Designing an antibody against a bacterial helix-turn-helix protein

The surface this antibody covers is largely helical: a short helix rich in basic residues, the loop after it, and one face of a helix near the amino terminus. It belongs to a helix-turn-helix protein from Gammaproteobacteria.

Target sequence: MTISIQKHDTVVAGLMQDILRQAQDRGWSQGELAERASVPDSSISRIKRTGRADLATLARLASAVGLRLTLVPDSDFTEKLTRGDLF

Starting heavy and light variable domains: VH: EVQLQESGAELMKPGASVKISCKATGYSITDNSIEWIKQRPGHSLEWIGEIDLEADEIYYNEKVKGKVTFTADASSNTAYMQLSSLTSEDSAVYYCARMEFAVLYWGQGTTLTVSS VL: DIELTQSPATLSVTPGDSVSLSCRASQSVSTYLHWYQQKSHESPRLLIKYASELESGIPSRFSGSGSGTDFTLSINSVETEDFGVYFCQQANRVVTTFGGGTKLDIK

This is the structural model for those sequences.
């Protein structure tokens, strides 16, 4: 169970880092990303502080940079290699 | 390159106040909270608290309530910690740090010596 | 507050030895447990994040393991540059706390 717990605790950080990279590629500030995602101004800084976010907030942030959160069937290689997927 | 640069060492007398600065380069202090940590020899490291300009929130550890005040100036990209009514127990190294997904990245520290 | 208890307080070794340092939490911190190295007159340096993720630029002789309440930092074949103080930090709560440290000394 410890390996599974480690993967779950870092999922938000990994997803948020990818979203922030996409926003940076577009030349957006962190505040501009929050505005485009229709999330509170404070959301991103608190996610960065805690490494935690609710799923709806992550989905809005992903959508703002043209990404969609989705589930794929678990396989030995697919889940470990896919960063934009949850489960 | 992300960096936190703190102000220089301070030698103070009991009862005085001091203000330590923490200037960020390579990112905006509105993008991450700034944490403050006290390191005193012979004691565990102690988290003093944090300021988050984006969230408009300040949190002080209960152990240091009334001792410290956090401020920041976004235009100079600098956070500040003021310590009041100094005693010898305030002699320590004070770090500012950036919290990035629950992990700390530290400034170089400011040594404060309070002696009579 | 979550207390972190590190053991041993001091560990004296010869370069080339392999060592393990313990950090135990008073309640579960999941994998929100990070390891830092601090040499004399320097700021802390991140080694391991989230119990087991090696930070970029840190030598692979460092590794971390554990979750919940029991955590271990391992150094395989200690080098002279590794002597210093090692401490753990939990960030599973808003009030982040630190272990008391383990001093790694040359024997």
């Amino acid at each position: 169970m410890t390996i599974s717990i480690q993967k779950h605790d870092t999922v938000v950080a990994g997803l948020m880092q990818d979203i922030l990279r996409q926003a940076q590629d577009r030349g957006w500030s962190q505040g501009e990303l929050a505005e485009r995602a229709s999330v509170p101004d404070s959301s991103i800084s608190r996610i960065k502080r805690t490494g935690r976010a609710d799923l709806a907030t992550l989905a809005r942030l992903a959508s703002a940079v043209g990404l969609r959160l989705t589930l794929v069937p678990d396989s030995d290689f697919t889940e470990k290699l896919t960063r934009g997927d949850l489960f | 390159e992300v960096q936190l640069q703190e102000s220089g060492a301070e030698l103070m007398k009991p009862g005085a106040s001091v203000k330590i600065s923490c200037k960020a380069t390579g990112y905006s202090i509105t993008d991450n909270s700034i944490e403050w940590i006290k390191q005193r020899p012979g004691h565990s490291l102690e988290w003093i608290g944090e300021i988050d300009l984006e969230a408009d929130e300040i949190y002080y550890n209960e152990k240091v309530k009334g001792k410290v005040t956090f401020t920041a100036d976004a235009s100079s990209n600098t956070a500040y910690m003021q310590l009041s009514s100094l005693t010898s127990e305030d002699s320590a190294v004070y770090y500012c740090a950036r919290m990035e997904f629950a992990v700390l990245y530290w400034g170089q520290g400011t040594t404060l010596t309070v002696s009579s | 507050d979550i207390e972190l208890t590190q053991s041993p307080a001091t560990l004296s070794v010869t370069p080339g030895d392999s060592v393990s340092l313990s950090c135990r939490a008073s309640q579960s911190v999941s994998t929100y447990l990070h390891w830092y190295q601090q040499k004399s007159h320097e700021s802390p340096r991140l080694l391991i994040k989230y119990a087991s993720e090696l930070e970029s630029g840190i030598p692979s002789r460092f590794s971390g393991s554990g979750s919940g309440t029991d955590f271990t930092l391992s150094i395989n074949s200690v080098e002279t540059e590794d002597f210093g103080v090692y401490f753990c930090q939990q960030a599973n709560r808003v009030v982040t706390t630190f272990g008391g440290g383990t001093k790694l000394d040359i024997k």

All structures and outcomes here are computed, and none is measured in an assay. Numbering runs sequentially along each chain, without an antibody numbering scheme. Antibody residues are labelled heavy or light, and the others belong to the target. Each trial mutates the best design so far, called the template, and is compared with it.

Trial 1 changes heavy glutamate 50 to lysine. The glutamate, in CDR-H2, forms a salt bridge with target Arg46. The mutant has diminished predicted binding, and the template stays. No reliable pose emerges, but a positive charge facing an arginine probably replaces attraction with repulsion.

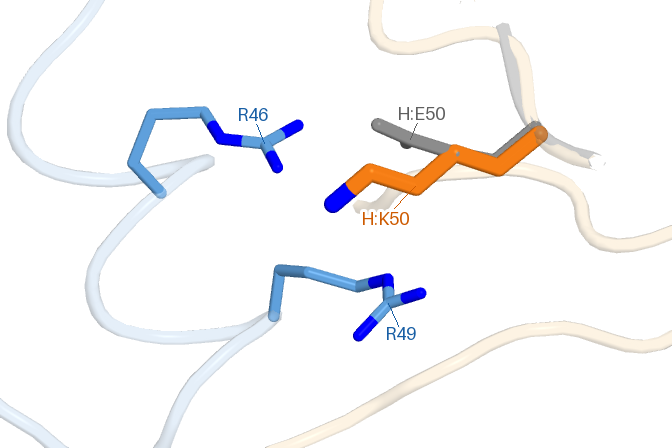
Heavy glutamate 50 to lysine, laid onto the template's pose near Arg46 and Arg49, with the old side chain gray, the new one orange and target residues blue. Throughout, dashed lines are the polar contacts of just the one model drawn; the description keeps to bonds found in a majority of the models.

Trial 2 changes light asparagine 92 to aspartate. This CDR-L3 residue hydrogen bonds to Arg52 through both backbone and side chain. Following the mutation, the complex is predicted to be more stable, and the variant becomes the template. The aspartate keeps the backbone bond and forms a salt bridge with Arg52, likely benefiting from added charge with little change in shape.

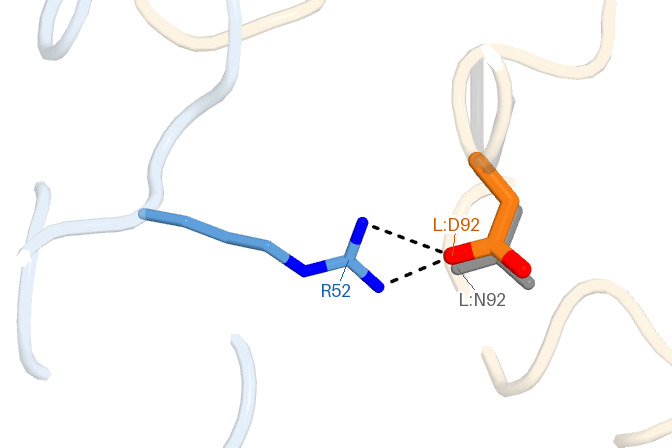
Light asparagine 92 to aspartate, beside Arg52.

Trial 3 pairs light tyrosine 32 to phenylalanine with light lysine 49 to glutamine. The CDR-L1 tyrosine rests against Asp9 and Arg52 and hydrogen bonds to the Gly51 backbone, while the framework lysine has no lasting contact. Here the computed call is that binding is up, and both mutations join the template. The phenylalanine gives up the hydrogen bond but packs against Asp9, Gly51 and Arg52, and the glutamine makes no stable contact. Better packing or less positive charge could help, but neither mutation can be credited alone.

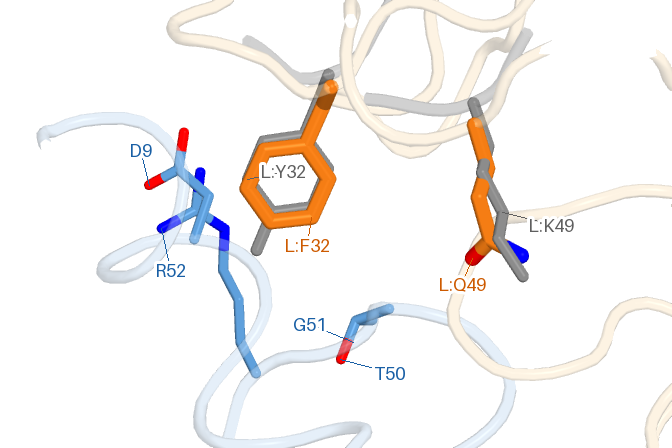
Light tyrosine 32 to phenylalanine and light lysine 49 to glutamine, with Asp9, Thr50, Gly51 and Arg52.

Trial 4 changes light tyrosine 50 to aspartate. Its ring, in CDR-L2, lies against Asp9 and Thr10. The predicted effect is strongly unfavorable for binding, so the template stands. The complex cannot be modelled with confidence. Losing the ring and placing an acid near Asp9 may both contribute.

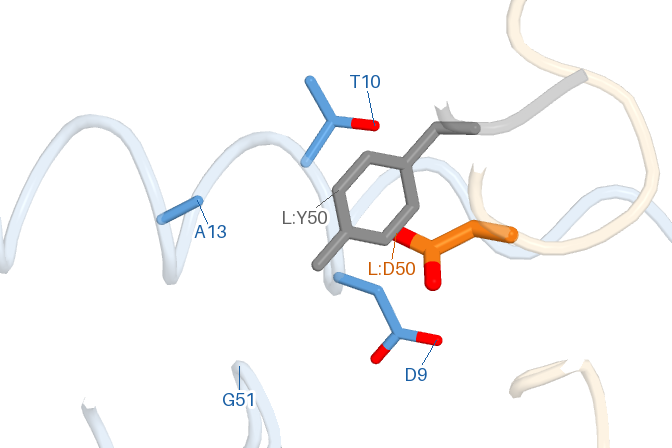
Light tyrosine 50 to aspartate, with Asp9, Thr10, Ala13 and Gly51.

Trial 5 takes the same ring against Asp9 and Thr10 and changes light tyrosine 50 to asparagine. Where this mutation is made, predicted affinity falls sharply, and the tyrosine stays. The asparagine touches Thr10 but no longer Asp9. Since a neutral replacement also does badly, loss of the broad aromatic surface is the likelier common cause.

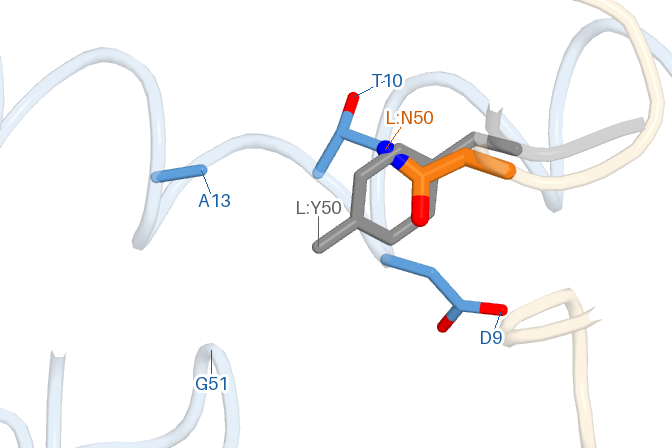
Light tyrosine 50 to asparagine, with Asp9, Thr10, Ala13 and Gly51.

Trial 6 changes heavy glutamate 35 to aspartate. The CDR-H1 glutamate packs against Arg49 and forms a salt bridge with it. The mutant shows greatly diminished predicted binding and is set aside. The aspartate holds no steady contact, and heavy Glu50 and Asp52 lose their bridges to Arg46. The charge is unchanged, so the shorter side chain probably lacks the reach.

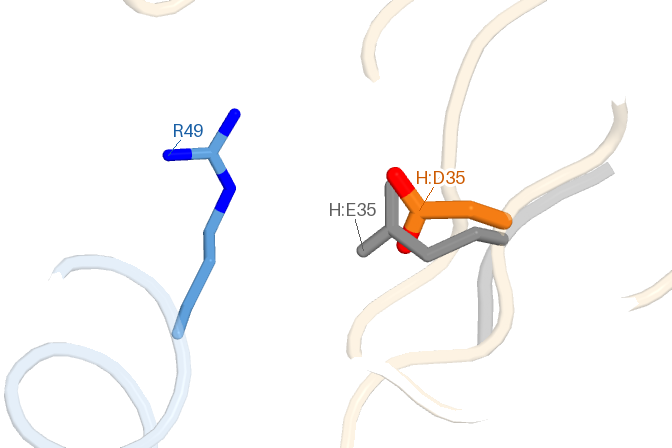
Heavy glutamate 35 to aspartate, near Arg49.

Trial 7 changes heavy methionine 99 to alanine, at a CDR-H3 position that packs against Arg49. Following the mutation, the modelled complex is far less stable, and the template is retained. The alanine only grazes Lys48 and Arg49, and Arg49 leaves heavy Glu35 to pair with heavy Asp52 and Glu57. The methionine seems to hold the arginine in place, and new salt bridges do not make up for its removal.

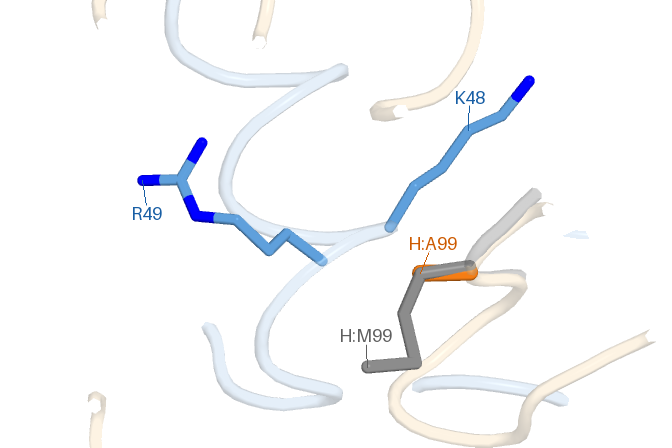
Heavy methionine 99 to alanine, with Lys48 and Arg49.

Trial 8 combines heavy alanine 102 to glutamine with light aspartate 92 to serine. The CDR-H3 alanine makes a backbone hydrogen bond with the Lys48 backbone, and the aspartate bridges to Arg52. The computed call is that binding is far down, and neither mutation is kept. The glutamine shifts the backbone bond to Arg49 and engages Thr50, the serine holds Arg52 only by a backbone bond, and heavy Glu35 loses Arg49. The lost salt bridges are plausible causes, but the two mutations cannot be separated.

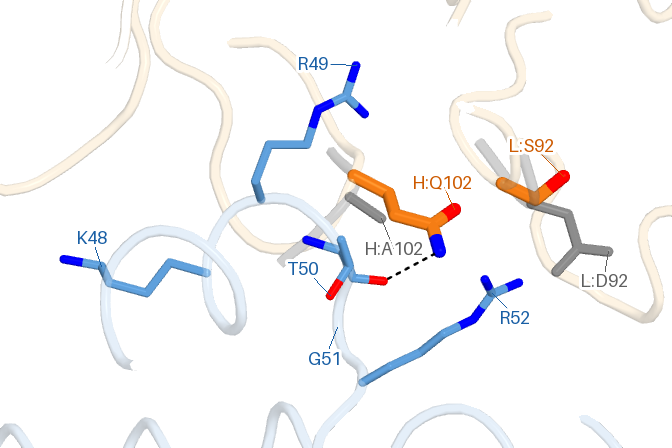
Heavy alanine 102 to glutamine and light aspartate 92 to serine, with the target stretch from Lys48 to Arg52.

Trial 9 changes heavy glutamate 100 to aspartate. This CDR-H3 residue only brushes Lys48. The predicted effect is favorable for binding, and the variant becomes the template. The aspartate is just as marginal a contact, but neighboring heavy Phe101 now reaches Leu20. The loop may sit a little differently, though the mutated residue's own contacts do not explain the gain.

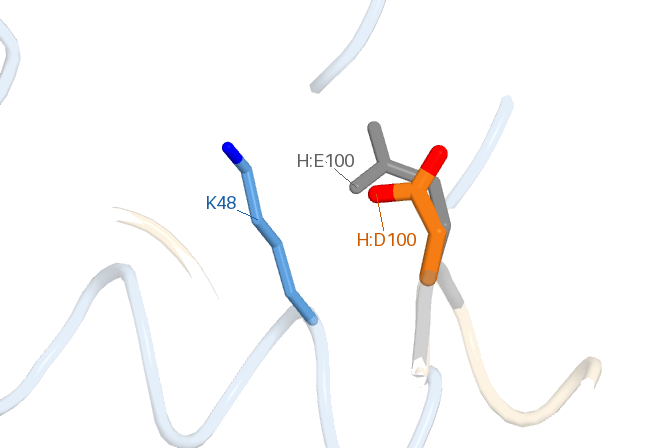
Heavy glutamate 100 to aspartate, near Lys48.

Trial 10 pairs heavy methionine 99 to asparagine with light valine 94 to isoleucine. The methionine lies against Arg49, and the CDR-L3 valine hydrogen bonds to that arginine through its backbone. With these mutations, predicted affinity slips, and the template stays. The asparagine touches Arg49 and bonds to its backbone, while the isoleucine loses steady contact. Arg49 again trades heavy Glu35 for heavy Asp52 and Glu57. The resemblance to trial 7 points toward loss of the methionine, though this trial alone cannot settle it.

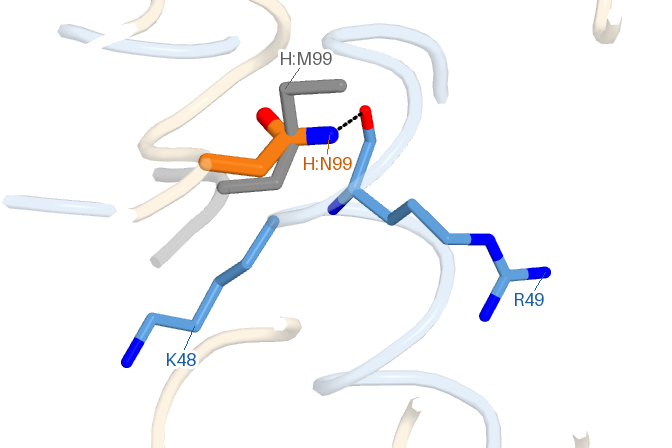
Heavy methionine 99 to asparagine, with Lys48 and Arg49.

Trial 11 combines light serine 30 to leucine with light threonine 31 to glycine, both in CDR-L1. The serine hardly meets Asp9 and Arg52, whereas the threonine hydrogen bonds to Asp9 through backbone and side chain. The double mutant has diminished predicted binding and is dropped. The leucine remains peripheral, and the glycine keeps only the backbone bond. The missing hydroxyl or a more flexible loop may be responsible, but the leucine could also contribute.

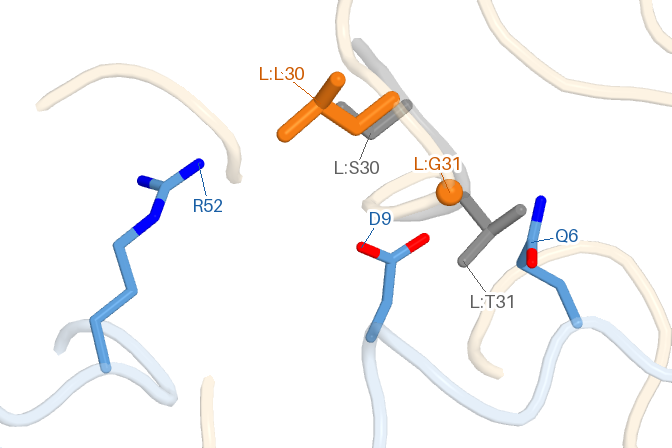
Light serine 30 to leucine and light threonine 31 to glycine, with Gln6, Asp9 and Arg52.

Trial 12 changes heavy serine 33 to proline. The CDR-H1 serine makes only glancing contact with Arg46 and Arg49. Following the mutation, the complex is predicted to be less stable, so the serine stays. The proline packs against Arg49, but the bridges from heavy Glu35 to Arg49 and heavy Glu50 to Arg46 disappear. Its rigid ring probably disturbs how the arginines settle.

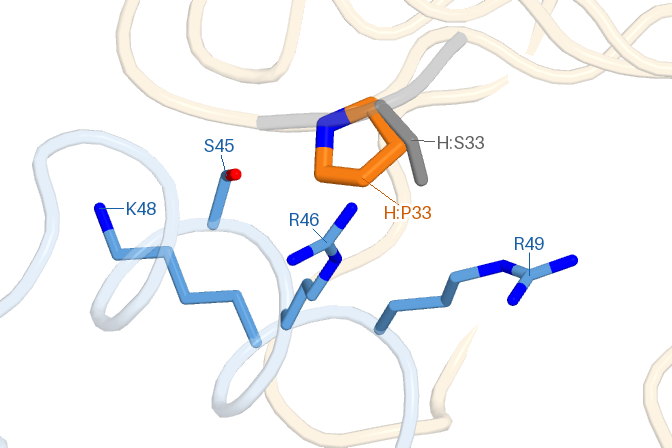
Heavy serine 33 to proline, with Ser45, Arg46, Lys48 and Arg49.

Trial 13 changes heavy phenylalanine 101 to tryptophan. This CDR-H3 ring nestles among Ala13, Met16, Gln17, Leu20 and Lys48, and its backbone bonds to that of Lys48. The computed call is that binding is sharply down, and the template stands. The tryptophan keeps these contacts and adds Ile47, but heavy Asn32 loses its bond to Lys48, and light Thr31 and Phe32 lose contacts with Asp9. The larger ring may wedge the surrounding loops away.

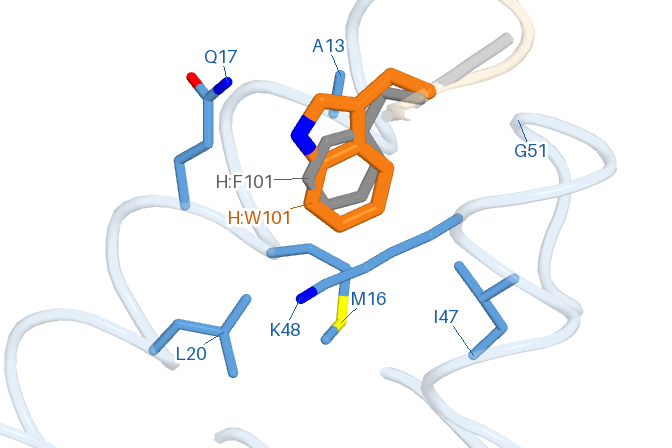
Heavy phenylalanine 101 to tryptophan, among Ala13, Met16, Gln17, Leu20, Ile47, Lys48 and Gly51.

Trial 14 changes light valine 94 to isoleucine on its own. The valine's contact is a backbone hydrogen bond to Arg49. The predicted effect is about neutral for binding, and the template keeps valine. The isoleucine retains the bond, which presumably depends little on an extra side-chain carbon. This makes heavy methionine 99 to asparagine the likelier cause of the decline in trial 10.

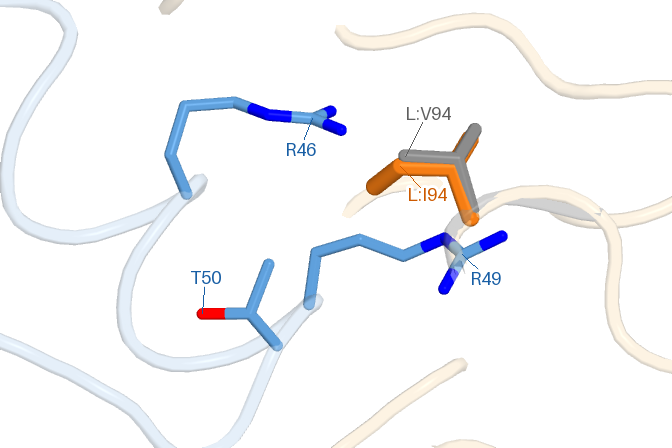
Light valine 94 to isoleucine, with Arg46, Arg49 and Thr50.

Trial 15 changes heavy glutamate 54 to glutamine. The CDR-H2 glutamate hydrogen bonds to Gln30 and to the side chain and backbone of Ser45, and it packs against Asp41, Ser42 and Ser45. Where the amide replaces the acid, predicted affinity drops steeply, and the template stays. No dependable pose is found. The two residues are similar in size, so the site appears to want a carboxylate, whose oxygens both accept hydrogen bonds.

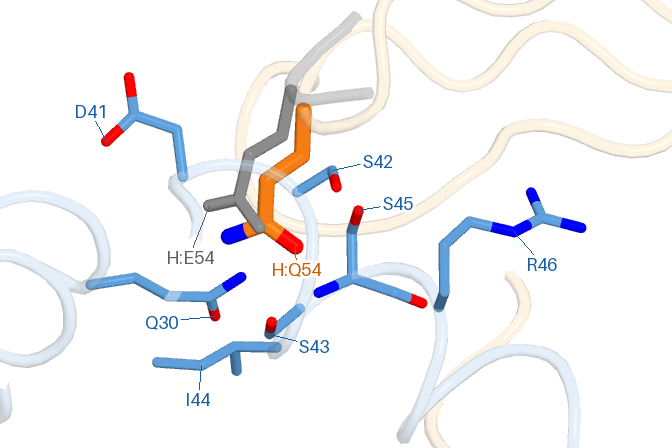
Heavy glutamate 54 to glutamine, laid onto the template's pose beside Gln30 and the stretch from Asp41 to Arg46.

Trial 16 changes heavy glutamate 54 to proline, at the same position bonded to Gln30 and Ser45. The mutant has diminished predicted binding and is not kept. The proline touches only Ser45 and makes none of the hydrogen bonds, again suggesting that the carboxylate matters. The contacts do not explain why it costs less than glutamine.

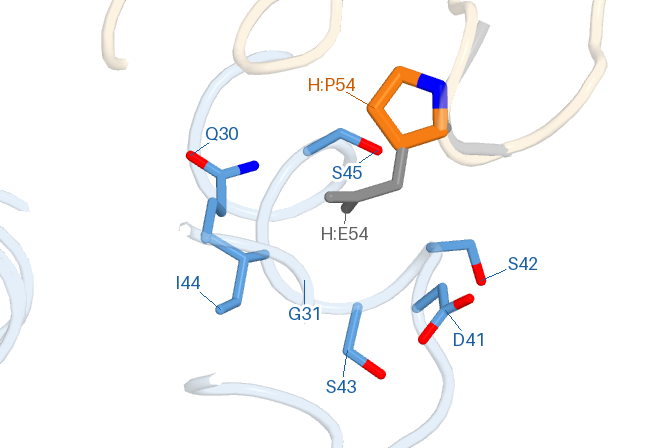
Heavy glutamate 54 to proline, with Gln30, Gly31 and the stretch from Asp41 to Ser45.

The best design overall is the template from trial 9. It carries light asparagine 92 to aspartate, light tyrosine 32 to phenylalanine, light lysine 49 to glutamine and heavy glutamate 100 to aspartate. Its predicted binding is far better than that of the starting antibody, with moderate confidence in the modelled interface.

Final sequences: VH: EVQLQESGAELMKPGASVKISCKATGYSITDNSIEWIKQRPGHSLEWIGEIDLEADEIYYNEKVKGKVTFTADASSNTAYMQLSSLTSEDSAVYYCARMDFAVLYWGQGTTLTVSS VL: DIELTQSPATLSVTPGDSVSLSCRASQSVSTFLHWYQQKSHESPRLLIQYASELESGIPSRFSGSGSGTDFTLSINSVETEDFGVYFCQQADRVVTTFGGGTKLDIK

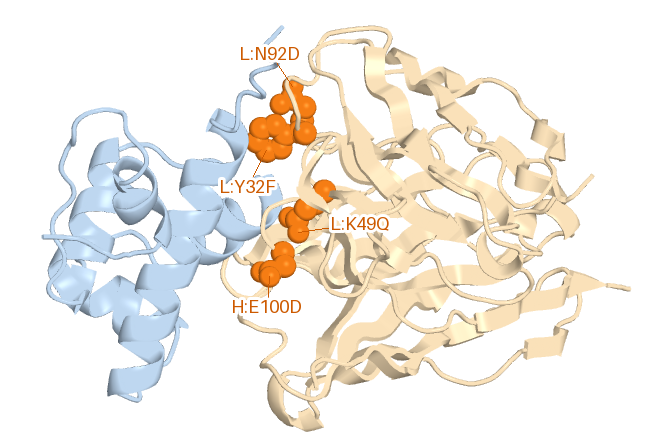
The whole final complex, with the target pale blue, the antibody pale orange and side chains that differ from the start as orange spheres.

For this target, the predictions favor well-placed acids facing the arginines: heavy Glu35 for Arg49, heavy Glu50 and Asp52 for Arg46 and, in the case of heavy Glu50, Arg49 too, and light Asp92 for Arg52. Heavy position 54 favors glutamate for its hydrogen bonds to Gln30 and Ser45. Nonpolar packing supports these contacts, with heavy Met99 against Arg49 and a phenylalanine-sized ring at heavy 101 between Lys48 and the amino-terminal helix. Around Asp9, the favored arrangement has aromatic rings at light 32 and 50 and, less certainly, threonine at light 31. Heavy 100 prefers aspartate to glutamate, while light 94 accepts valine or isoleucine.

The predictions argue against reversing the charge at heavy 50, shortening heavy 35 or 99, removing the carboxylate at heavy 54, enlarging heavy 101, placing proline at heavy 33, or trading the ring at light 50 for a small polar group. They also disfavor gaining a local contact at the expense of the established bonds around it.